# Mutating an antibody Fv against diadenosine hexaphosphate hydrolase

The target was diadenosine hexaphosphate hydrolase from Thermus thermophilus.

Target sequence (residues cited without a prefix): MELGAGGVVFNAKREVLLLRDRMGFWVFPKGHPEPGESLEEAAVREVWEETGVRAEVLLPLYPTRYVNPKGVEREVHWFLMRGEGAPRLEEGMTGAGWFSPEEARALLAFPEDLGLLEVALERLPL

Starting Fv (chains H: and L:, each numbered sequentially): VH: QVQLQQSGPRLVRPSQTLSLTCAISGDSITNRLYAWSWIRQSPSRGLEWLGRTFYVSEWLNDYAVSVKSRITVNPDTSRNQFTLQLNSVTPEDTALYYCARGGLGRRLGPNTFDYWGQGTLVTVSS VL: QSALTQPASVSGSPGQSITISCTGTSSVVEYLDLLSWYQQHPDKAPKVLLYEVSKRPSGVSSRFSGSKSGNTASLTISGLQAEDQADYHCSSLAEDEPVVFGGGTKLTVL

Backbone model:
């Protein structure tokens, strides 16, 4: 079991931040926590490292679970966040951008991420 | 209804550049949910995806490994069309070339091409 | 060699059911849930028949169905008709290629 932390990041226009990975799949930014780091701290750092977006955590979401291509179980803890600015494309990524909820529903590759998006939208302050 | 209309020369000499154009009607080349691809077909290799261009926050490209060093796919937003340029052609590049609209995510995957051009048979010979 | 392997040809009689296989190498297996199928009549562009293994676009007959088991996807055509005589192609993503196609299968209706 590997732990991960990530962000569902919205801007003032209520667009969500997505990354396109090496295989072309659209996903939320996430990564592994570092020693001594809380999951919330890891999520903020991973969002910044992967996208250049400085994000503020609003509230925790629910964890998702999957088995990666190497057969390792992963549990990712997600945080609803607010951020701004054009994302930069980090090495190893093939796209990044802010998307409306309708666009994100069409682009997100995995069912778990679709469920997470809907809960995040429901909880996002007006 | 989305339609793709191809144009370009049908005979190209070895070592020259193969250039084809695909005009789009019924959709915008900047539609953020779709990518615009070139695919070719030959008796020896069957269907072979070559590359695509798509718009998110900027124009991006993906290319097949086999042609990556020789291919460029360019959008022309003002004419709502895109082009294939394949440099340094050999007789092995003789094929029926198609343009196609493909997905970028969940609703239509990147290997799902829902609209195709009419095809252009390009012969590379001396 | 090819990341997706299809039989070169299959045949069947009107009214029968036939199945066309598409088998992926290790480079494709993790992406087979996104596999698509195309029908191509002579001198025409391919037409998407199925996507995500078994989903049909609007306007595609329910006689066409898809399934997957292990590293192999299958297209089944029930109630075979003369107009089903065509080439059939599968397509998926692969580890090192954004899009790959199988070699194609010629279906003959006898």
């Amino acid at each position: 079991m590997e732990l991960g932390a990530g962000g569902v990041v919205f801007n003032a226009k209520r667009e969500v931040l997505l990354l396109r990975d090496r295989m072309g799949f659209w996903v939320f930014p996430k990564g592994h926590p570092e020693p001594g780091e809380s999951l919330e701290e890891a999520a903020v750092r991973e969002v910044w490292e992967e996208t250049g977006v400085r994000a503020e955590v609003l509230l925790p979401l629910y964890p998702t679970r999957y088995v990666n291509p190497k057969g390792v179980e992963r549990e990712v803890h997600w945080f609803l966040m607010r951020g701004e600015g054009a994302p930069r494309l980090e090495e190893g990524m093939t796209g990044a951008g802010w998307f409306s909820p309708e666009e994100a529903r069409a682009l997100l590759a995995f069912p778990e991420d679709l469920g997470l998006l809907e809960v995040a939208l429901e909880r996002l302050p007006l | 209804q989305v339609q793709l209309q191809q144009s370009g020369p049908r005979l190209v000499r070895p070592s020259q550049t193969l250039s084809l154009t695909c005009a789009i009607s019924g959709d915008s080349i900047t539609n953020r949910l779709y990518a615009w691809s070139w695919i070719r077909q030959s008796p020896s290799r069957g269907l072979e995806w070559l590359g695509r261009t798509f718009y998110v926050s900027e124009w991006l490209n993906d290319y097949a490994v086999s042609v990556k060093s020789r291919i460029t796919v360019n959008p022309d937003t003002s004419r709502n069309q895109f082009t294939l340029q394949l440099n340094s052609v050999t007789p092995e590049d003789t094929a029926l070339y198609y343009c196609a609209r493909g997905g970028l995510g969940r609703r239509l995957g990147p290997n799902t091409f829902d609209y195709w051009g009419q095809g252009t048979l390009v012969t590379v010979s001396s | 060699q090819s990341a997706l392997t299809q039989p070169a040809s299959v045949s069947g009689s009107p009214g029968q059911s036939i199945t066309i296989s598409c088998t992926g190498t290790s480079s494709v297996v993790e992406y087979l849930d996104l596999l698509s199928w195309y029908q191509q009549h002579p001198d025409k562009a391919p037409k998407v028949l199925l996507y995500e293994v078994s989903k049909r676009p609007s306007g595609v007959s329910s006689r066409f169905s898809g399934s997957k088991s292990g590293n192999t996807a299958s297209l089944t055509i029930s109630g075979l008709q003369a107009e089903d005589q065509a080439d059939y192609h599968c397509s998926s993503l692969a580890e090192d290629e954004p899009v790959v196609f199988g070699g194609g299968t010629k279906l003959t209706v006898l």

All structures and changes in binding described here were predicted, not measured.

## Round 1

The mutations were H:R107->K + H:P110->F + L:L32->P. H:R107 lay against A106, their backbones hydrogen-bonded; the other two had no steady target contact. Under these mutations, predicted affinity went up, and the variant became the parent.

H:K107 kept the arginine's contacts, H:F110 rested on G24 and F25, and L:P32 met F25 and the target's own F110. Covering more nonpolar surface probably helped, although no single mutation could be credited.

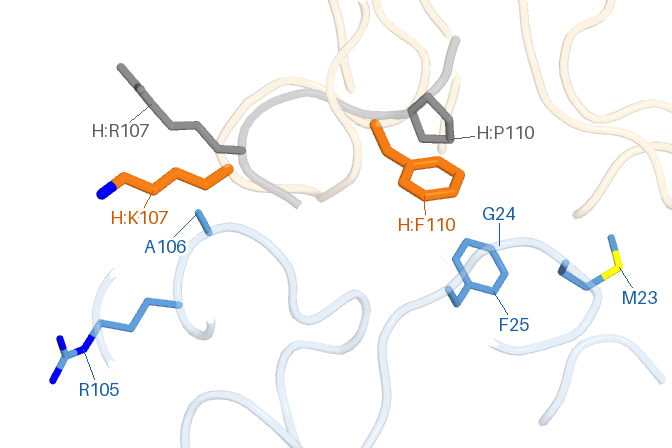
H:R107->K and H:P110->F near G24, F25 and A106, with old side chains gray, new ones orange and target residues blue. Each close-up shows one of several predicted models, with close polar atoms joined by dashes; the text counts only contacts that most of the models share.

## Round 2

L:L34->M replaced a leucine that packed against F25. This left predicted affinity essentially unchanged, and the parent was retained.

Methionine only grazed F25 and A109. New contacts elsewhere, including L:V29 with P69, may have offset the looser fit.

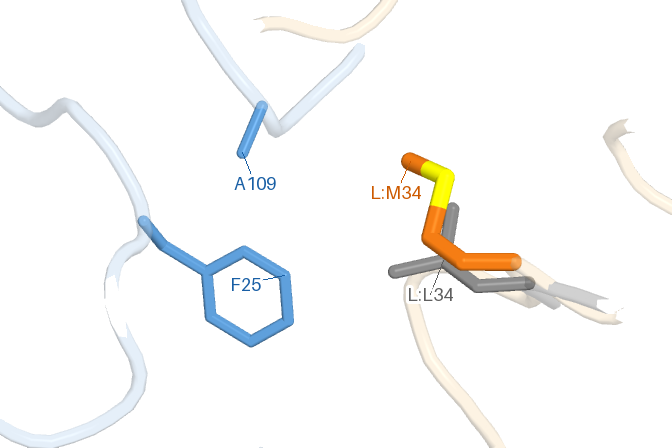
L:L34->M beside target F25 and A109.

## Round 3

L:L34->S exchanged the same neighbour of F25 for a small polar residue. With it applied, modelled binding was reduced.

Serine made no lasting contact, and H:K107 lost its hold on A106. Since methionine had been tolerated, the position seemed to need nonpolar bulk.

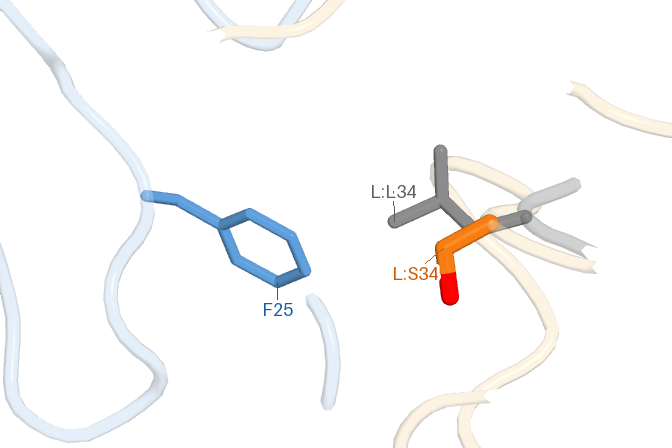
L:L34->S beside target F25.

## Round 4

In L:Y31->F + L:L35->V + L:P57->A, only the tyrosine had engaged the target, touching its F110 and hydrogen-bonding to E112. The result was predicted to be a poorer binder than the parent.

Lacking the hydroxyl, L:F31 lost the E112 bond and settled on F25, which L:P32 left. L:V35 and L:A57 stayed out of contact. The cost could not be assigned to one mutation.

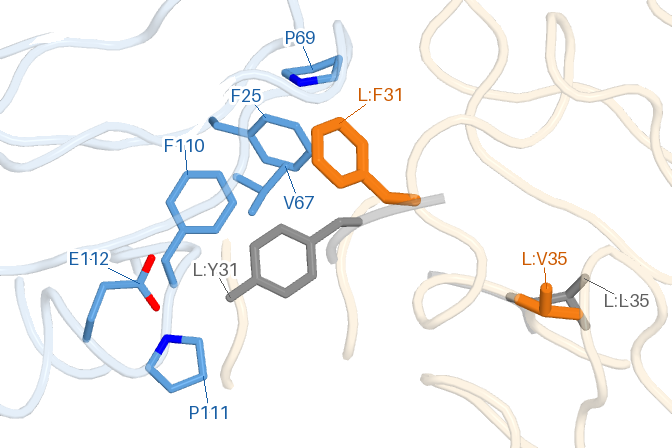
L:Y31->F and L:L35->V with target F25, F110 and E112.

## Round 5

H:T112->V + L:Y31->F + L:P57->A again replaced the tyrosine contacting target F110 and E112, along with two noncontacting residues. Computed affinity increased relative to the parent, and this variant succeeded it.

L:F31 lay against M23 and F25, suitable partners for a nonpolar ring; H:V112 and L:A57 made no steady contact. The contrast with round 4 implied that H:T112->V helped, L:L35->V hurt, or both, presumably through indirect effects on the loops.

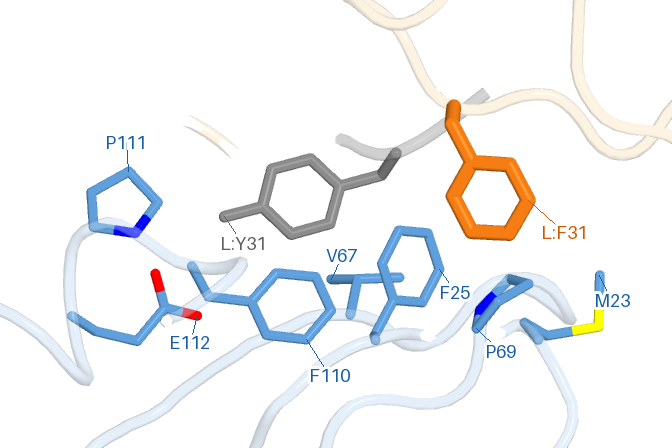
L:Y31->F with target M23, F25, F110 and E112.

## Round 6

H:T30->S + H:K107->R + H:F110->L altered a noncontacting threonine, the lysine on A106 and the ring on G24 and F25. The resulting binder matched the parent in predicted affinity and was not kept.

H:S30 remained out of contact, H:R107 preserved the A106 interactions, and H:L110 still reached F25. Apparently either basic residue could supply the backbone bond, and leucine could provide enough nonpolar surface.

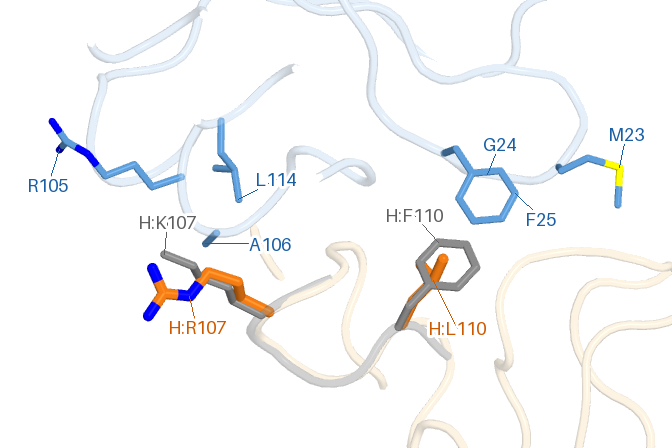
H:K107->R and H:F110->L near target G24, F25 and A106.

## Round 7

H:L104->I changed a residue whose backbone hydrogen-bonded to W26. Under this mutation, predicted affinity held steady, and the parent stayed.

Isoleucine kept the bond and added packing against W26 and L107, without evident benefit. The backbone interaction, available to both isomers, may have mattered more.

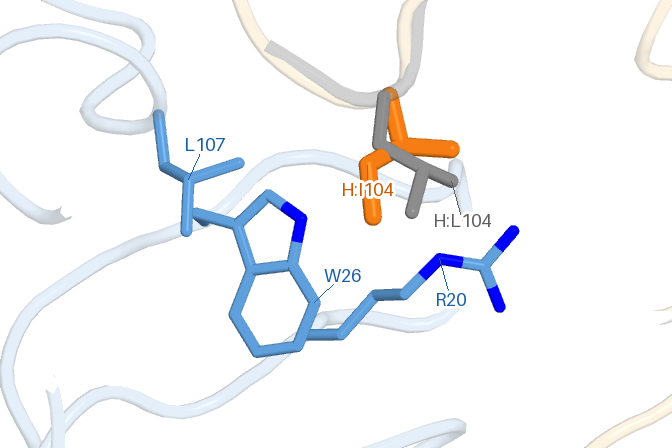
H:L104->I among target R20, W26 and L107.

## Round 8

L:P32->I replaced a proline that, in this parent, no longer had a steady target contact. The exchange left expected affinity much as it was and was not adopted.

Isoleucine found no partner either, suggesting that proline itself was not essential here.

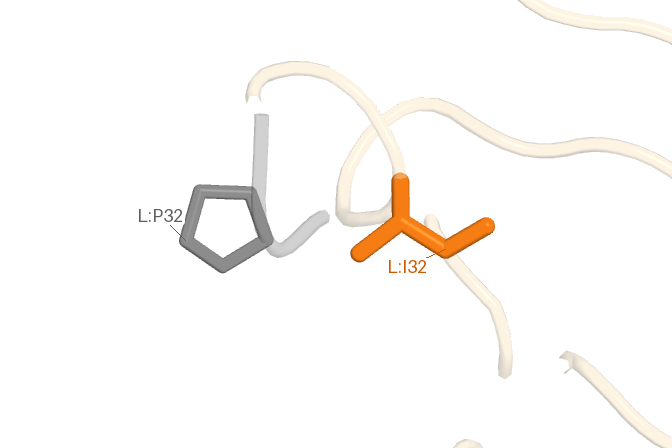
L:P32->I, with the old binder overlaid on the new pose and no target residue close enough to draw.

## Round 9

H:R32->K changed an arginine that hydrogen-bonded to the W98 backbone, lay against F99 and formed a salt bridge with E103. With it applied, predicted binding was reduced.

Lysine retained W98 and F99 but lost the salt bridge, and the backbone bond between H:R106 and A106 also disappeared. Charge alone seemed insufficient: arginine's longer reach and broad guanidinium group probably let it serve these partners simultaneously.

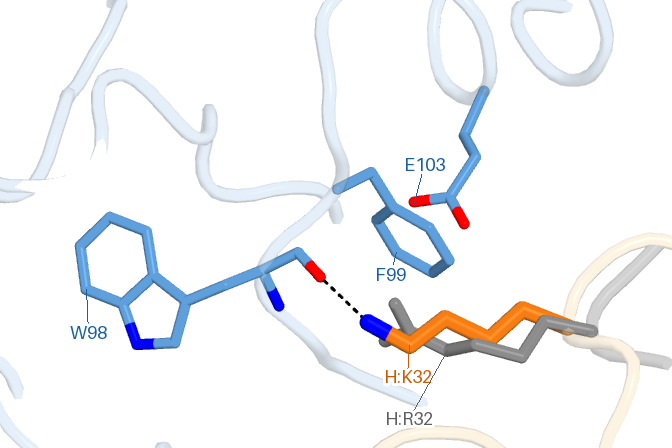
H:R32->K beside target W98, F99 and E103.

## Round 10

The mutations were H:L104->I + H:R106->L + H:F110->Y. H:L104 had bonded to W26, H:R106 to the backbones of A106 and A109, and H:F110 had covered G24 and F25. The combination was predicted to be a far poorer binder than the parent.

H:I104 kept its bond, H:L106 lost the one to A109, and H:Y110 added bonds to the G24 and F25 backbones. Meanwhile, L:L93 left M23 and F25. Because H:L104->I alone had been neutral, suspicion fell on the other two.

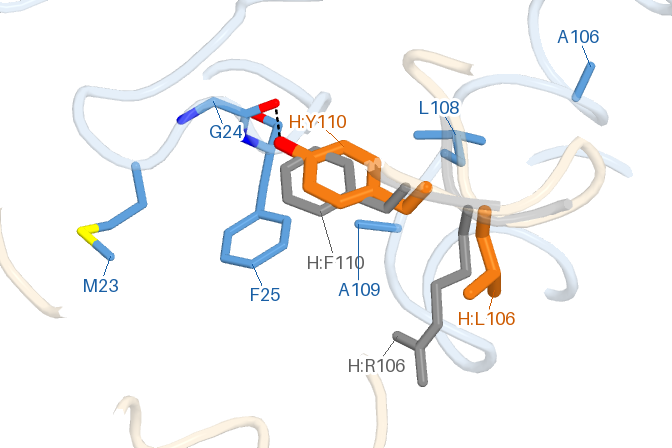
H:R106->L and H:F110->Y near target G24, F25, A106 and A109.

## Round 11

H:V56->I + H:L104->W + H:R106->D changed the valine against W26 and F99, the leucine bonded to W26, and the arginine holding A106 and A109. Computed affinity decreased sharply relative to the parent.

No reliable pose emerged, so contacts could not explain the loss. Crowding by tryptophan and the charge reversal were both plausible causes.

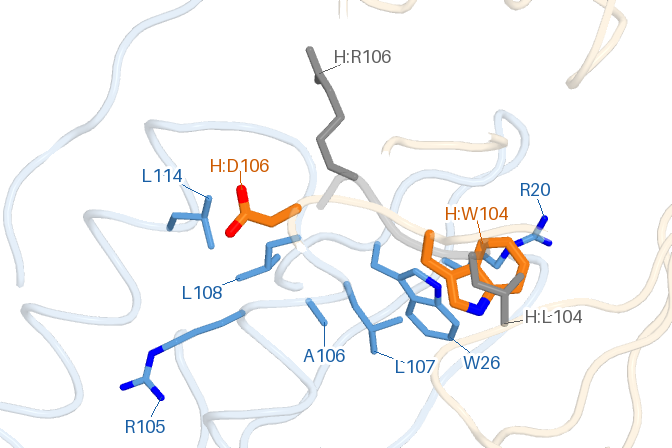
H:L104->W and H:R106->D with target W26, A106 and L107.

## Round 12

H:R32->K + H:F110->L + L:L93->V altered the partner of W98, F99 and E103, the ring on G24 and F25, and a leucine against M23 and F25. This binder was predicted to underperform the parent by a wide margin.

H:K32 again lacked the salt bridge. H:L110 kept F25, but the shorter L:V93 merely brushed M23. Thinner packing around F25 may have compounded the lysine's known cost.

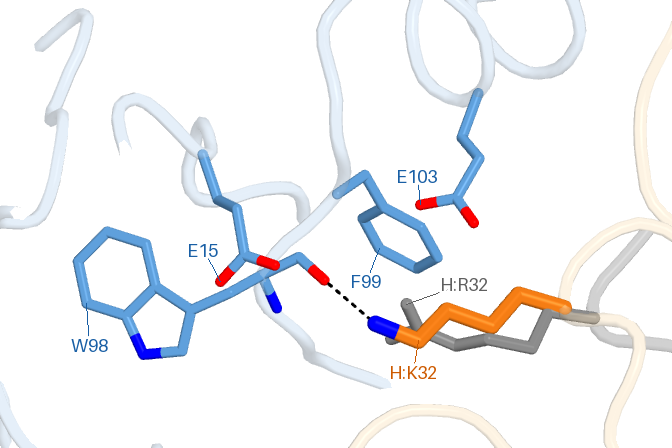
H:R32->K with target W98, F99 and E103.

## Round 13

H:K107->R + L:L93->R + L:D96->G replaced the lysine on A106, the leucine on M23 and F25, and a noncontacting aspartate. Under these mutations, predicted affinity went down steeply.

H:R107 kept A106 and reached L114, L:G96 made no contact, and H:R106 lost its A106 bond. L:R93 hydrogen-bonded to the M23 backbone but abandoned F25. Placing a charge at this nonpolar patch was a likely, though unisolated, cause.

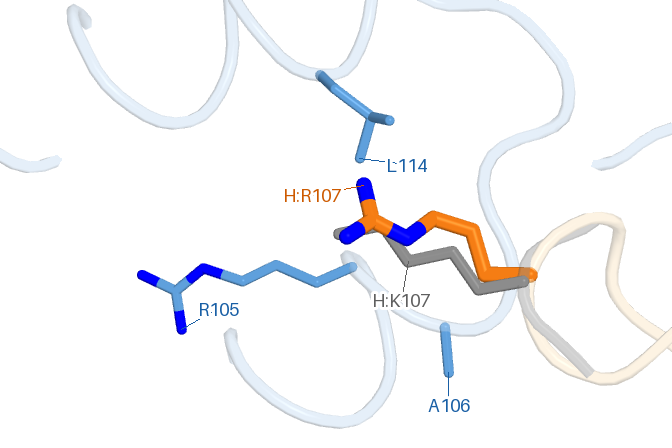
H:K107->R near target R105, A106 and L114.

## Round 14

H:I29->V shortened a residue with no steady target contact. It left modelled affinity about the same, and the parent stood.

Valine also stayed off the target, so the missing methyl group probably mattered little.

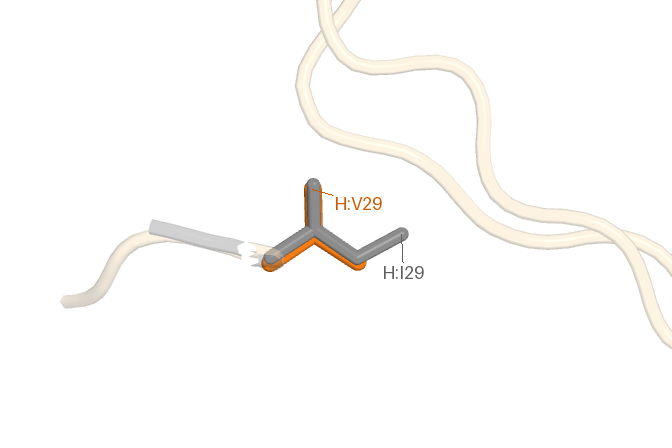
H:I29->V, with no target residue near enough to show.

## Round 15

H:F110->Y added a hydroxyl to the ring resting on G24 and F25. With it applied, expected binding was reduced.

Tyrosine kept that packing, reached A109 and hydrogen-bonded to the G24 and W26 backbones. However, H:R106 lost its A106 bond and its packing against A109. The new bonds perhaps failed to repay the cost of desolvating the hydroxyl and disturbing the loop.

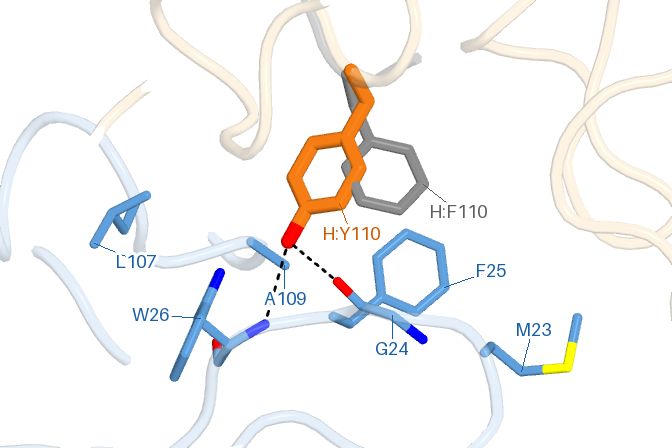
H:F110->Y among target G24, F25, W26 and A109.

## Round 16

H:G103->P replaced a CDR-H3 glycine that had no steady target contact. The resulting binder was predicted to outbind the parent slightly and was carried forward.

Proline made no contact itself, while H:F110 traded G24 for A109 and L:L93 released M23. These shifts did not clearly explain the gain; proline may have stiffened the loop in a favorable shape.

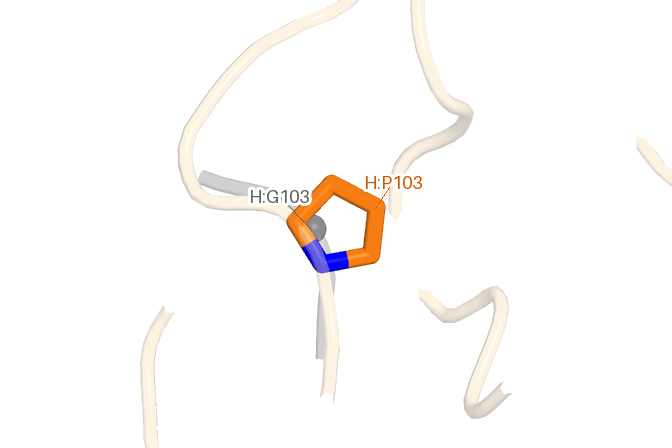
H:G103->P, with no target residue within drawing range.

## The best design and the target's preferences

The best design came from round 16 and was predicted to bind far better than the start. It carried H:G103->P + H:R107->K + H:P110->F + H:T112->V + L:Y31->F + L:L32->P + L:P57->A.

Final sequence: VH: QVQLQQSGPRLVRPSQTLSLTCAISGDSITNRLYAWSWIRQSPSRGLEWLGRTFYVSEWLNDYAVSVKSRITVNPDTSRNQFTLQLNSVTPEDTALYYCARGPLGRKLGFNVFDYWGQGTLVTVSS VL: QSALTQPASVSGSPGQSITISCTGTSSVVEFPDLLSWYQQHPDKAPKVLLYEVSKRASGVSSRFSGSKSGNTASLTISGLQAEDQADYHCSSLAEDEPVVFGGGTKLTVL

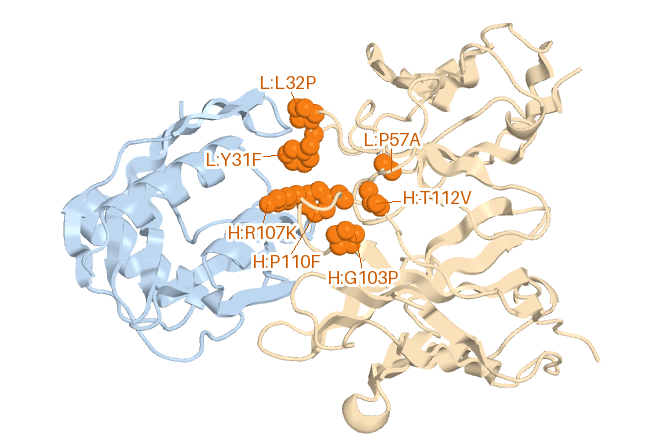
The final complex, with the target pale blue, the binder pale orange and side chains differing from the start as orange spheres.

The predictions favored a nonpolar enclosure for target F25, built from H:F110, L:F31, L:L34 and L:L93. Methionine at L:34 and, in one combination, leucine at H:110 were tolerated. They also favored arginine at H:32, spanning W98, F99 and E103, and a CDR-H3 backbone placed to bond with W26 and A106. That loop accepted leucine or isoleucine at H:104 and either lysine or arginine at H:107, with a slight preference for proline over glycine at H:103. Other contacts, including H:L33 with A106 and L107, H:V56 with W26 and F99, and H:F54 and H:D62 with R20, were never tested individually.

The predictions argued against serine at L:34, tyrosine at H:110 and lysine at H:32. Replacing H:R106, or shrinking or charging L:L93, accompanied large predicted losses, though only in combinations. Overall, they favored keeping the F25 patch nonpolar over adding hydrogen bonds around it.